Researcher: The target is a DUF3467 domain-containing protein from Actinomycetota, possibly just one domain of it: MTRVRPRPSPNGGSLARMSDHAAHEAIPDRRISLDMPADLEAGVYANFVAIWHDAESFTLDFATTTRPPQPAEDPNTGERFLNTPAKVVARVKIPPSQVFEIMKALERQLSAWESETGKASRE

The starting minibinder is: MNANAALFFFAQILMKLLEALEQYMEQADGSEEGKEFAEQFRNEGTQERIRRMAERIMRIMREMRN

Computed backbone of the complex, before any changes:
């Protein structure tokens, strides 16, 4: 019966430790800690968003409708339409790279929601 | 009952973010930072994922109306 030899451990004193230390000098993981002020925890209701940008940032204006749609007319073209008044309740400015992260986070939450409500079971 | 309104709002956010990103990428074409951003966006397939998700939401909402 021949035994399978385990891989040798090359630990050999302080030199191996210095080598291991150098190989294990890694950048620490970054974590974000959220602190939720009590006056913000209830949140604000929003059912509409306007998104626009400049060269430095994207701006998300979260709004809530305040009145039912009202008849209106474009004074330049005469086009008739329904106007829904809305009030901005929160303005958030983000760097462009965060747009990707927001989209990914929303996609993940929608997928989880569909799984929890059985919408995906229609497959 | 507000589940349908939330789905409409999610679709609205996603479509508007996609439109804003497309406009930003077009305007940033003249800088190296903007070109790198646009390349990362295309390489990650994020635009297609968002479009498919918005279409998913719209299909669900049509079925609820019927």
């Amino acid at each position: 019966m021949t035994r399978v030899r385990p891989r040798p451990s090359p630990n050999g004193g302080s030199l191996a430790r210095m080598s291991d230390h150098a190989a294990h000098e890694a950048i620490p993981d970054r974590r974000i800690s959220l602190d939720m002020p009590a006056d913000l925890e209830a949140g604000v209701y929003a059912n509409f968003v306007a998104i626009w940008h400049d060269a430095e940032s994207f701006t998300l204006d979260f709004a809530t409708t305040t009145r039912p749609p009202q008849p209106a007319e474009d004074p330049n073209t005469g086009e008739r339409f329904l106007n829904t008044p809305a009030k901005v309740v929160a303005r958030v400015k983000i760097p462009p790279s965060q747009v990707f992260e927001i989209m990914k986070a929303l996609e993940r939450q929608l997928s989880a929601w569909e799984s929890e409500t059985g919408k995906a079971s229609r497959e | 009952m507000n589940a349908n309104a939330a789905l409409f709002f999610f679709a609205q956010i996603l479509m508007k973010l996609l439109e804003a990103l497309e406009q930003y990428m077009e305007q940033a074409d003249g800088s190296e930072e903007g070109k790198e951003f646009a390349e990362q966006f295309r390489n990650e397939g994020t635009q297609e994922r968002i479009r498919r998700m918005a279409e998913r939401i719209m299909r669900i909402m049509r079925e609820m109306r019927n």

Modeller: Every structure and binding effect here is computed, not measured.

Researcher: Is Lys16Asn, in the binder's first helix, bad news for binding?

Modeller: No, it is predicted to be neither good nor bad. Lys16 hydrogen-bonds to the backbone of target Val49 and lies against Val49 and Ile51 on that strand. Asparagine keeps the bond and the Ile51 contact, so the positive charge seems dispensable. The starting design remains our reference, the best so far.

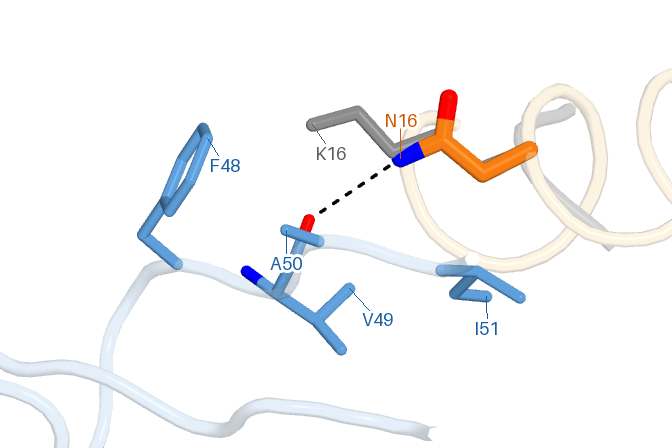
Lys16Asn beside target Val49 and Ile51, with the old side chain gray, the new one orange and target residues blue. These views use one predicted model apiece and draw its polar contacts as dashes; the text follows the consensus of the predictions, so the two can differ.

Researcher: Is the Gln12Val/Arg49Tyr candidate predicted to bind more strongly?

Modeller: No, it appears comparable. In the first helix, valine gives up Gln12's contact with target Phe48 and its hydrogen bond to the Val49 backbone. In the third, Tyr49 replaces a salt bridge to target Glu107 with packing and hydrogen bonds to Glu107 and the Lys104 backbone. Gains and losses may cancel, and neither swap is kept.

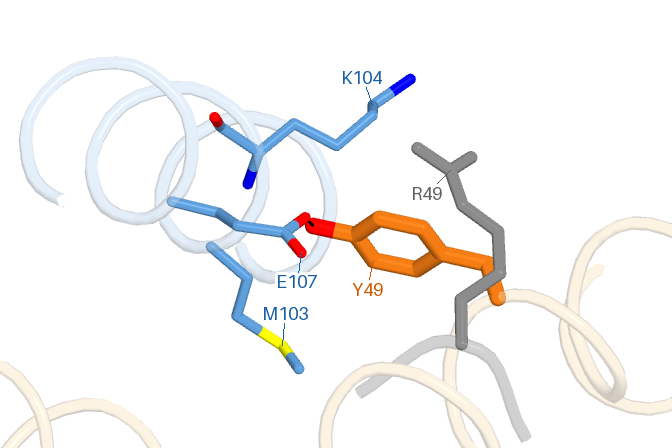
Arg49Tyr near target Lys104 and Glu107, with the old binder laid onto the new pose.

Researcher: Should Gln12Glu go into the affinity-maturation round?

Modeller: It's optional; predicted binding seems unaffected. Glutamate also loses hold of target Phe48 and Val49, which suggests Gln12's contacts contribute little. The reference stands.

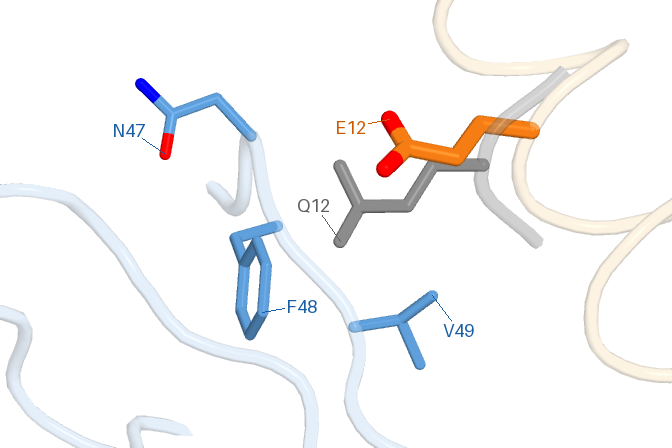
Gln12Glu beside target Phe48 and Val49.

Researcher: Is Arg56Asn likely to strengthen binding?

Modeller: No, it's probably neutral in the model. From the third helix, Arg56 forms a hydrogen bond with target Ser111 and a salt bridge with Glu114. The shorter asparagine keeps neither, perhaps cheaply because water competes for such polar partners. Arginine stays.

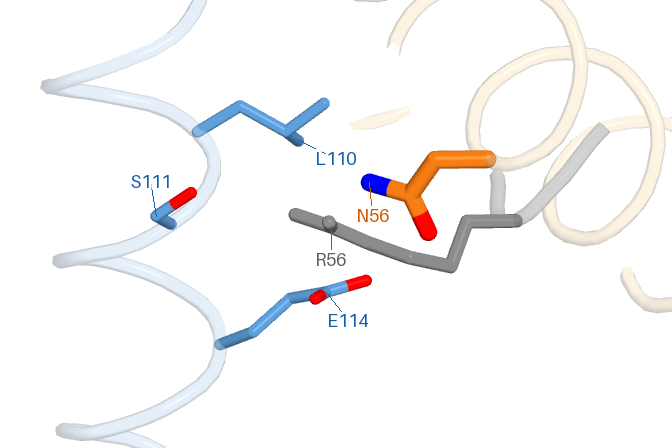
Arg56Asn near target Ser111 and Glu114.

Researcher: What is your best estimate: does Phe37Leu strengthen, weaken or preserve binding?

Modeller: It strengthens it, by this prediction. Phe37, in the second helix, rests on target Pro96 and Phe100, while leucine touches only Pro96. Elsewhere, binder Leu7, Leu14 and Leu17 gain hydrophobic contacts as some others disappear. The smaller side chain may let the helices settle better against the target. This becomes the reference.

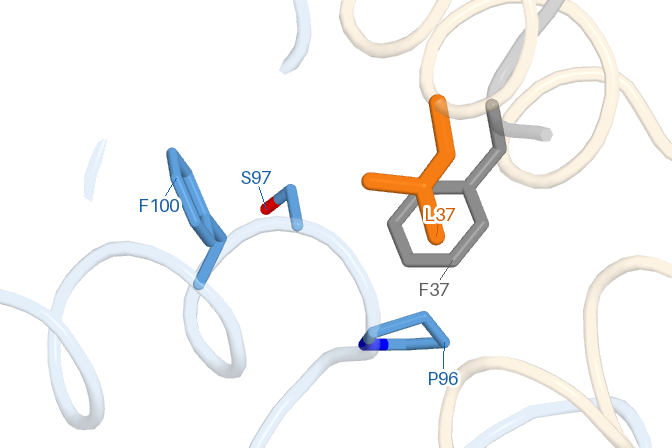
Phe37Leu beside target Pro96 and Phe100.

Researcher: Would Ile13Lys compromise the binder's hold?

Modeller: Yes, the predicted hold is far weaker. In the reference, Ile13 in the first helix sits against target Leu106. With lysine, no reliable bound arrangement emerges, plausibly because burying a charge against a hydrophobic surface is costly. Isoleucine stays.

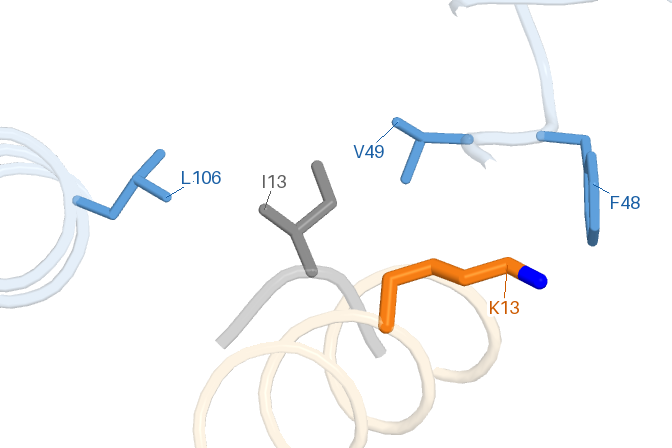
Ile13Lys near target Val49 and Leu106.

Researcher: Is Phe9Tyr bad news for binding?

Modeller: Yes, the prediction is plainly worse. Phe9, in the first helix, covers target Ala46, Asn47, Phe48 and Val49, whereas tyrosine retains only Asn47. The added hydroxyl probably lacks room or a partner there and displaces the ring. We keep phenylalanine.

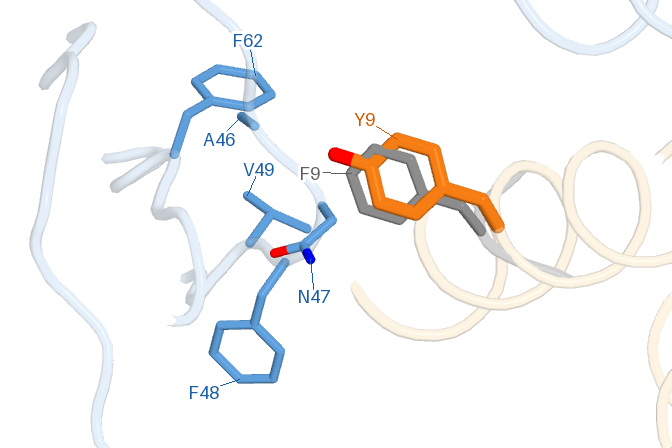
Phe9Tyr beside target Ala46, Asn47, Phe48 and Val49.

Researcher: Is the Glu33Tyr candidate predicted to bind more strongly?

Modeller: No, it appears about equal. Glu33, in the second helix, hydrogen-bonds to the side chain and backbone of target Ser97. Tyrosine leans on neighbouring Pro96 instead, apparently an even trade of polar bonds for packing. The reference is unchanged.

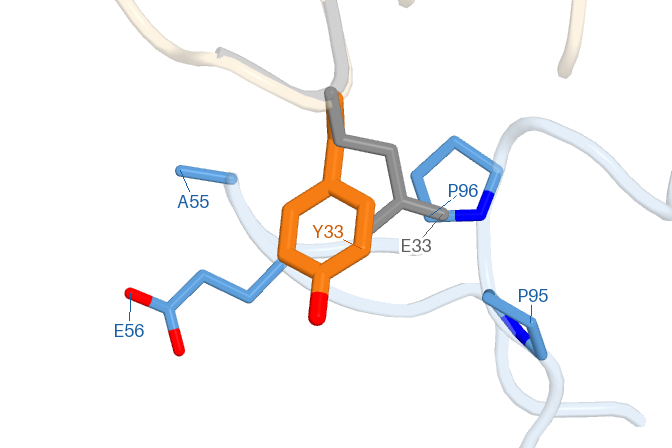
Glu33Tyr near target Pro96, with the old binder laid onto the new pose.

Researcher: Should Leu17Tyr go forward for affinity maturation?

Modeller: Yes; it seems to boost predicted binding. Leu17 points from the first helix between the target's strand and helix, touching Ile51, Val99 and Met103. Tyrosine keeps the first two, trades Met103 for Ile102 and hydrogen-bonds to the Val99 backbone. The ring probably fills this space better, and here the hydroxyl has a partner. It joins Phe37Leu in the reference.

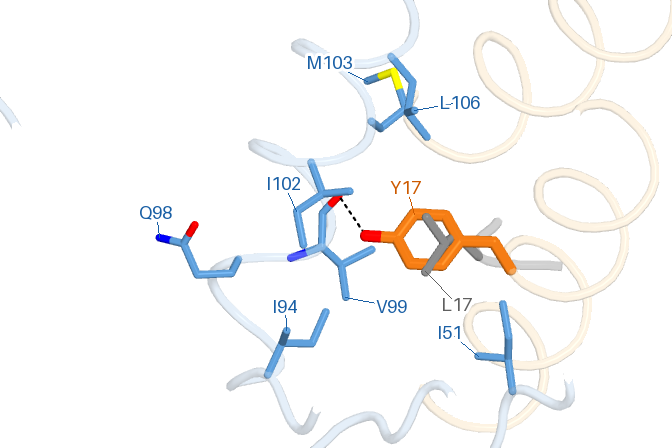
Leu17Tyr among target Ile51, Val99, Ile102 and Met103.

Researcher: Is Phe10Trp likely to strengthen binding?

Modeller: No, it is predicted to weaken it greatly. Phe10, in the first helix, lies on target Leu106 and Leu110. Tryptophan keeps Leu106 but swaps Leu110 for Gln109, and binder Glu44, Met53 and Ile60 each lose a contact. The larger ring may wedge the surfaces apart, so Phe10 stays.

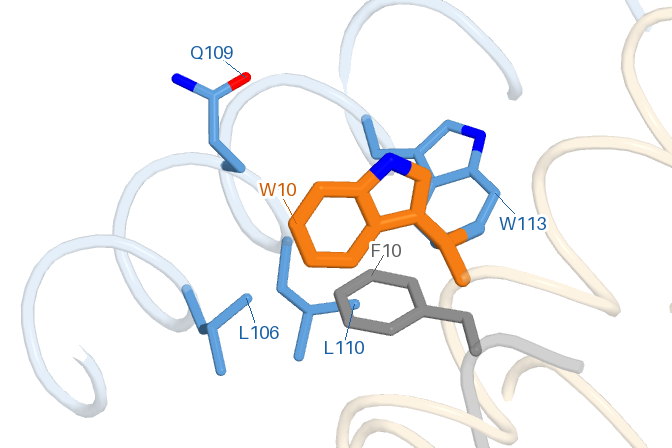
Phe10Trp beside target Leu106, Gln109 and Leu110.

Researcher: Would you estimate that Ala20Gln/Tyr24Trp strengthens, weakens or preserves binding?

Modeller: It strengthens it, by the computed estimate. Both sit in the first helix. Gln20 keeps alanine's contacts with target Ile51 and Phe58, reaches Trp52, and hydrogen-bonds to the backbone and side chain of His53. Trp24 keeps tyrosine's contacts with target His53, Phe58 and Pro96, and adds packing and a backbone hydrogen bond at Ala55. Larger side chains with polar groups seem to suit this strand and loop, though the credit can't be divided. Both enter the reference.

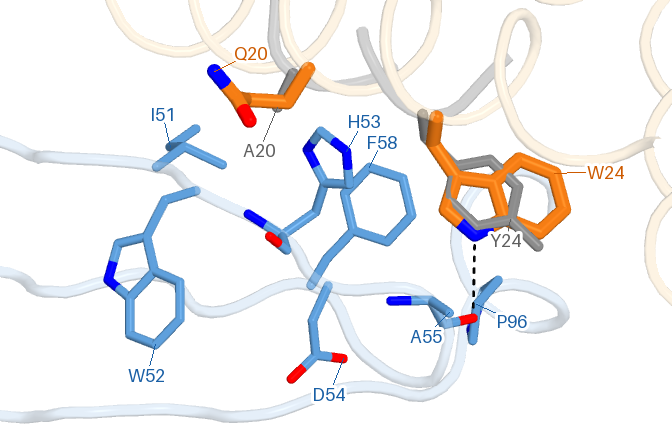
Ala20Gln/Tyr24Trp near target Trp52, His53, Ala55 and Phe58.

Researcher: Would Leu7Ile/Arg49Tyr compromise the binder's hold?

Modeller: Yes, severely, according to the prediction. In the reference, Leu7 in the first helix rests on target Trp113, while Arg49 lies against target Met103 and pairs with Glu107. The candidate has no dependable docked position, so its contacts can't show which swap is responsible. Neither is kept.

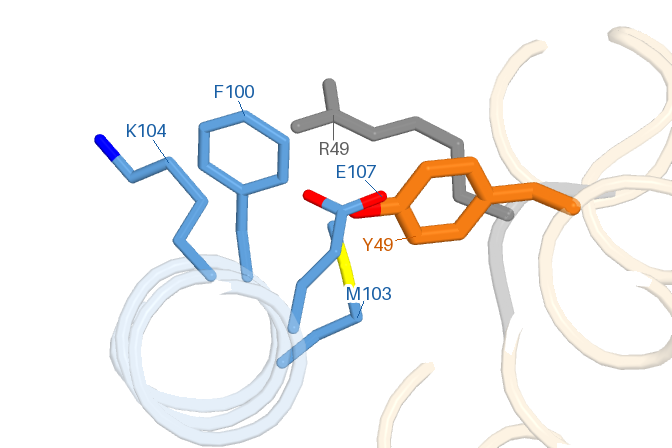
Arg49Tyr near target Met103 and Glu107, with the candidate laid onto the reference pose.

Researcher: Is Phe10Met/Met53Leu bad news for binding?

Modeller: Yes, it is computed to be worse. Met10 keeps target Leu106 but loses Leu110. In the third helix, Met53 spans target Met103, Leu106, Glu107 and Leu110, while the shorter leucine reaches only Met103 and Glu107. Thinner cover over the target's two leucines could explain it. The reference stands.

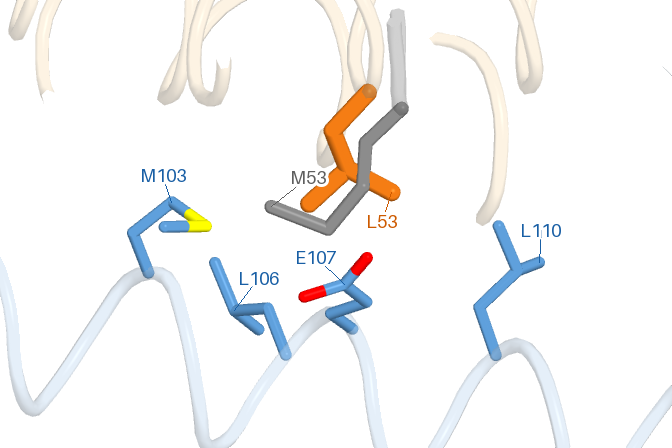
Met53Leu facing target Met103, Leu106, Glu107 and Leu110.

Researcher: Is Arg49Tyr alone predicted to bind more strongly?

Modeller: No, it appears to bind far more weakly, and the model can't place the binder with confidence. Losing the salt bridge to target Glu107 may matter, yet the same swap was tolerated alongside Gln12Val in the starting design. Its effect seems to depend on the surrounding sequence, in a way the contacts don't explain. Arg49 stays.

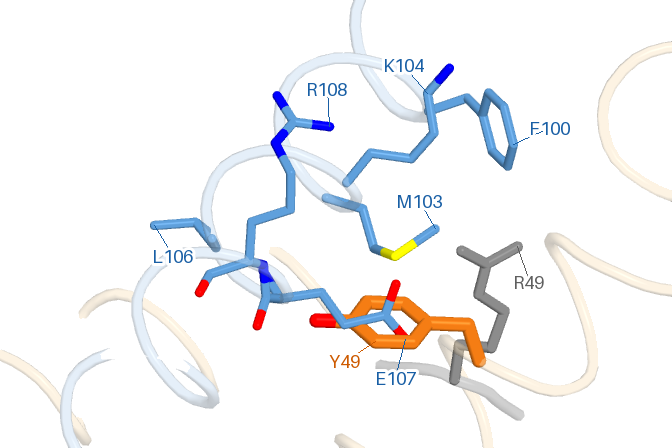
Arg49Tyr beside target Met103, Lys104 and Glu107, with the candidate laid onto the reference pose.

Researcher: Should Leu7Ile alone go into affinity maturation?

Modeller: No; it seems to undermine predicted binding badly. Isoleucine still touches target Trp113, and the only loss is between binder Ile60 and target Lys119, hardly enough to explain it. Branching close to the backbone may suit the helix less well. We keep leucine.

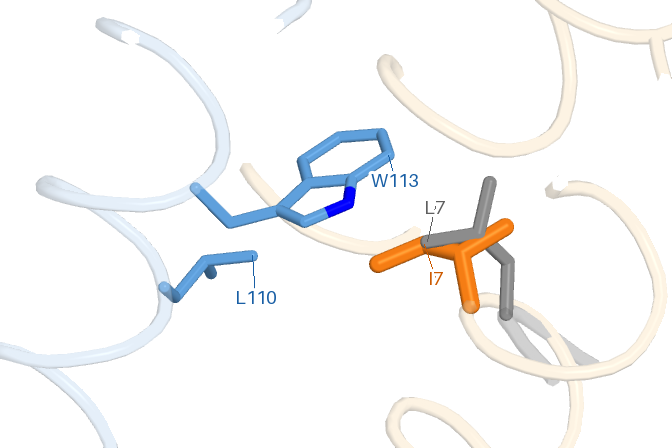
Leu7Ile near target Leu110 and Trp113.

Researcher: Is Phe10Gln/Leu14Arg likely to strengthen binding?

Modeller: No, the prediction is much weaker, with no trustworthy complex. Phe10 covers target Leu106 and Leu110, and Leu14, a helical turn away, just grazes Leu106. A polar and a charged group probably suit this greasy patch poorly, though their effects can't be separated. Both are dropped.

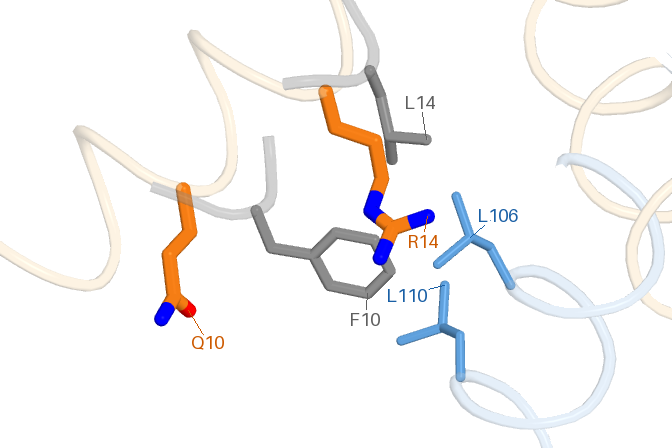
Phe10Gln/Leu14Arg near target Leu106 and Leu110, with the candidate laid onto the reference pose.

Researcher: By your best estimate, does Phe10Met alone strengthen, weaken or preserve binding?

Modeller: It weakens it greatly, by this prediction. Methionine only brushes target Leu106 and Leu110, and binder Tyr17 loses its hydrogen bond to target Val99. With tryptophan also faring poorly, the site seems to need phenylalanine's shape as well as its hydrophobicity. The drop was milder with Met53Leu present, for reasons the contacts don't reveal. Phe10 stays.

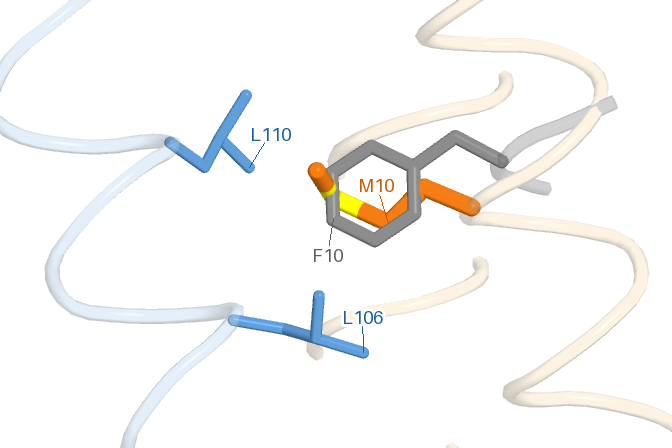
Phe10Met beside target Leu106 and Leu110.

Researcher: Would Ile50Met compromise the binder's hold?

Modeller: Yes, the modelled hold is far weaker. Both side chains reach from the third helix to target Met103, and little changes elsewhere, so the contacts don't account for it. Flexible methionine might brace the binder's helices less well. Isoleucine stays.

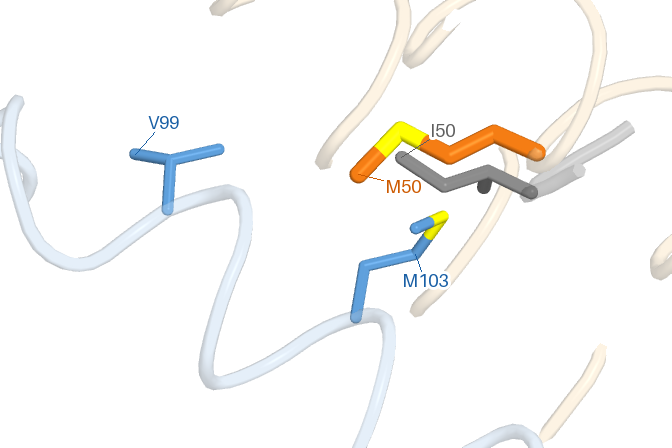
Ile50Met near target Val99 and Met103.

Researcher: Which design is best overall?

Modeller: The one carrying Leu17Tyr/Ala20Gln/Tyr24Trp/Phe37Leu, which is predicted to bind far better than the start, with a confidently modelled interface: MNANAALFFFAQILMKYLEQLEQWMEQADGSEEGKELAEQFRNEGTQERIRRMAERIMRIMREMRN

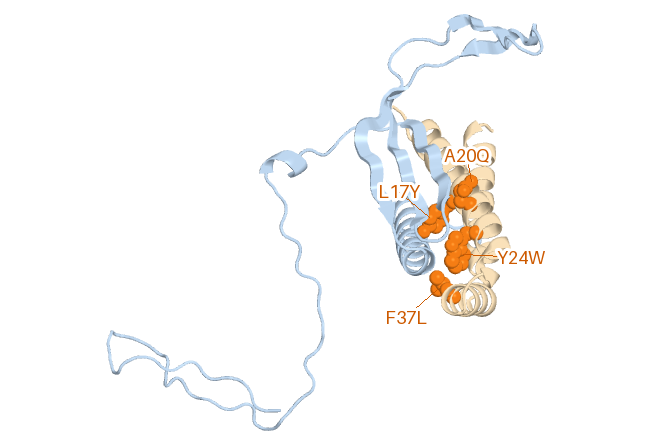
The whole final complex, with the target pale blue, the binder pale orange and the side chains that differ from the start as orange spheres.

Researcher: What does this target want from a binder?

Modeller: The predictions favor closely fitted hydrophobic side chains along its helix and strands. On the binder, that means Phe9 over target Ala46 to Val49, Phe10 on target Leu106 and Leu110, Leu7 on Trp113, Ile13 on Val49 and Ile50 on Met103, with Met53 spanning the helix face. Beside target Pro96, leucine is preferred to phenylalanine at binder position 37.

They also favor larger side chains that both pack and hydrogen-bond to the target's backbone: Tyr17 to Val99 and, as a pair, Gln20 to His53 and Trp24 to Ala55. Binder Arg49 is best left paired with target Glu107, while positions 12, 16, 33 and 56 looked tolerant in the designs where they were varied.

They disfavor a charge at binder position 13, a hydroxyl at 9, and replacing the ring at 10. Even conservative swaps at 7 and 50 are best avoided, since predicted binding can fall sharply while the local contact survives.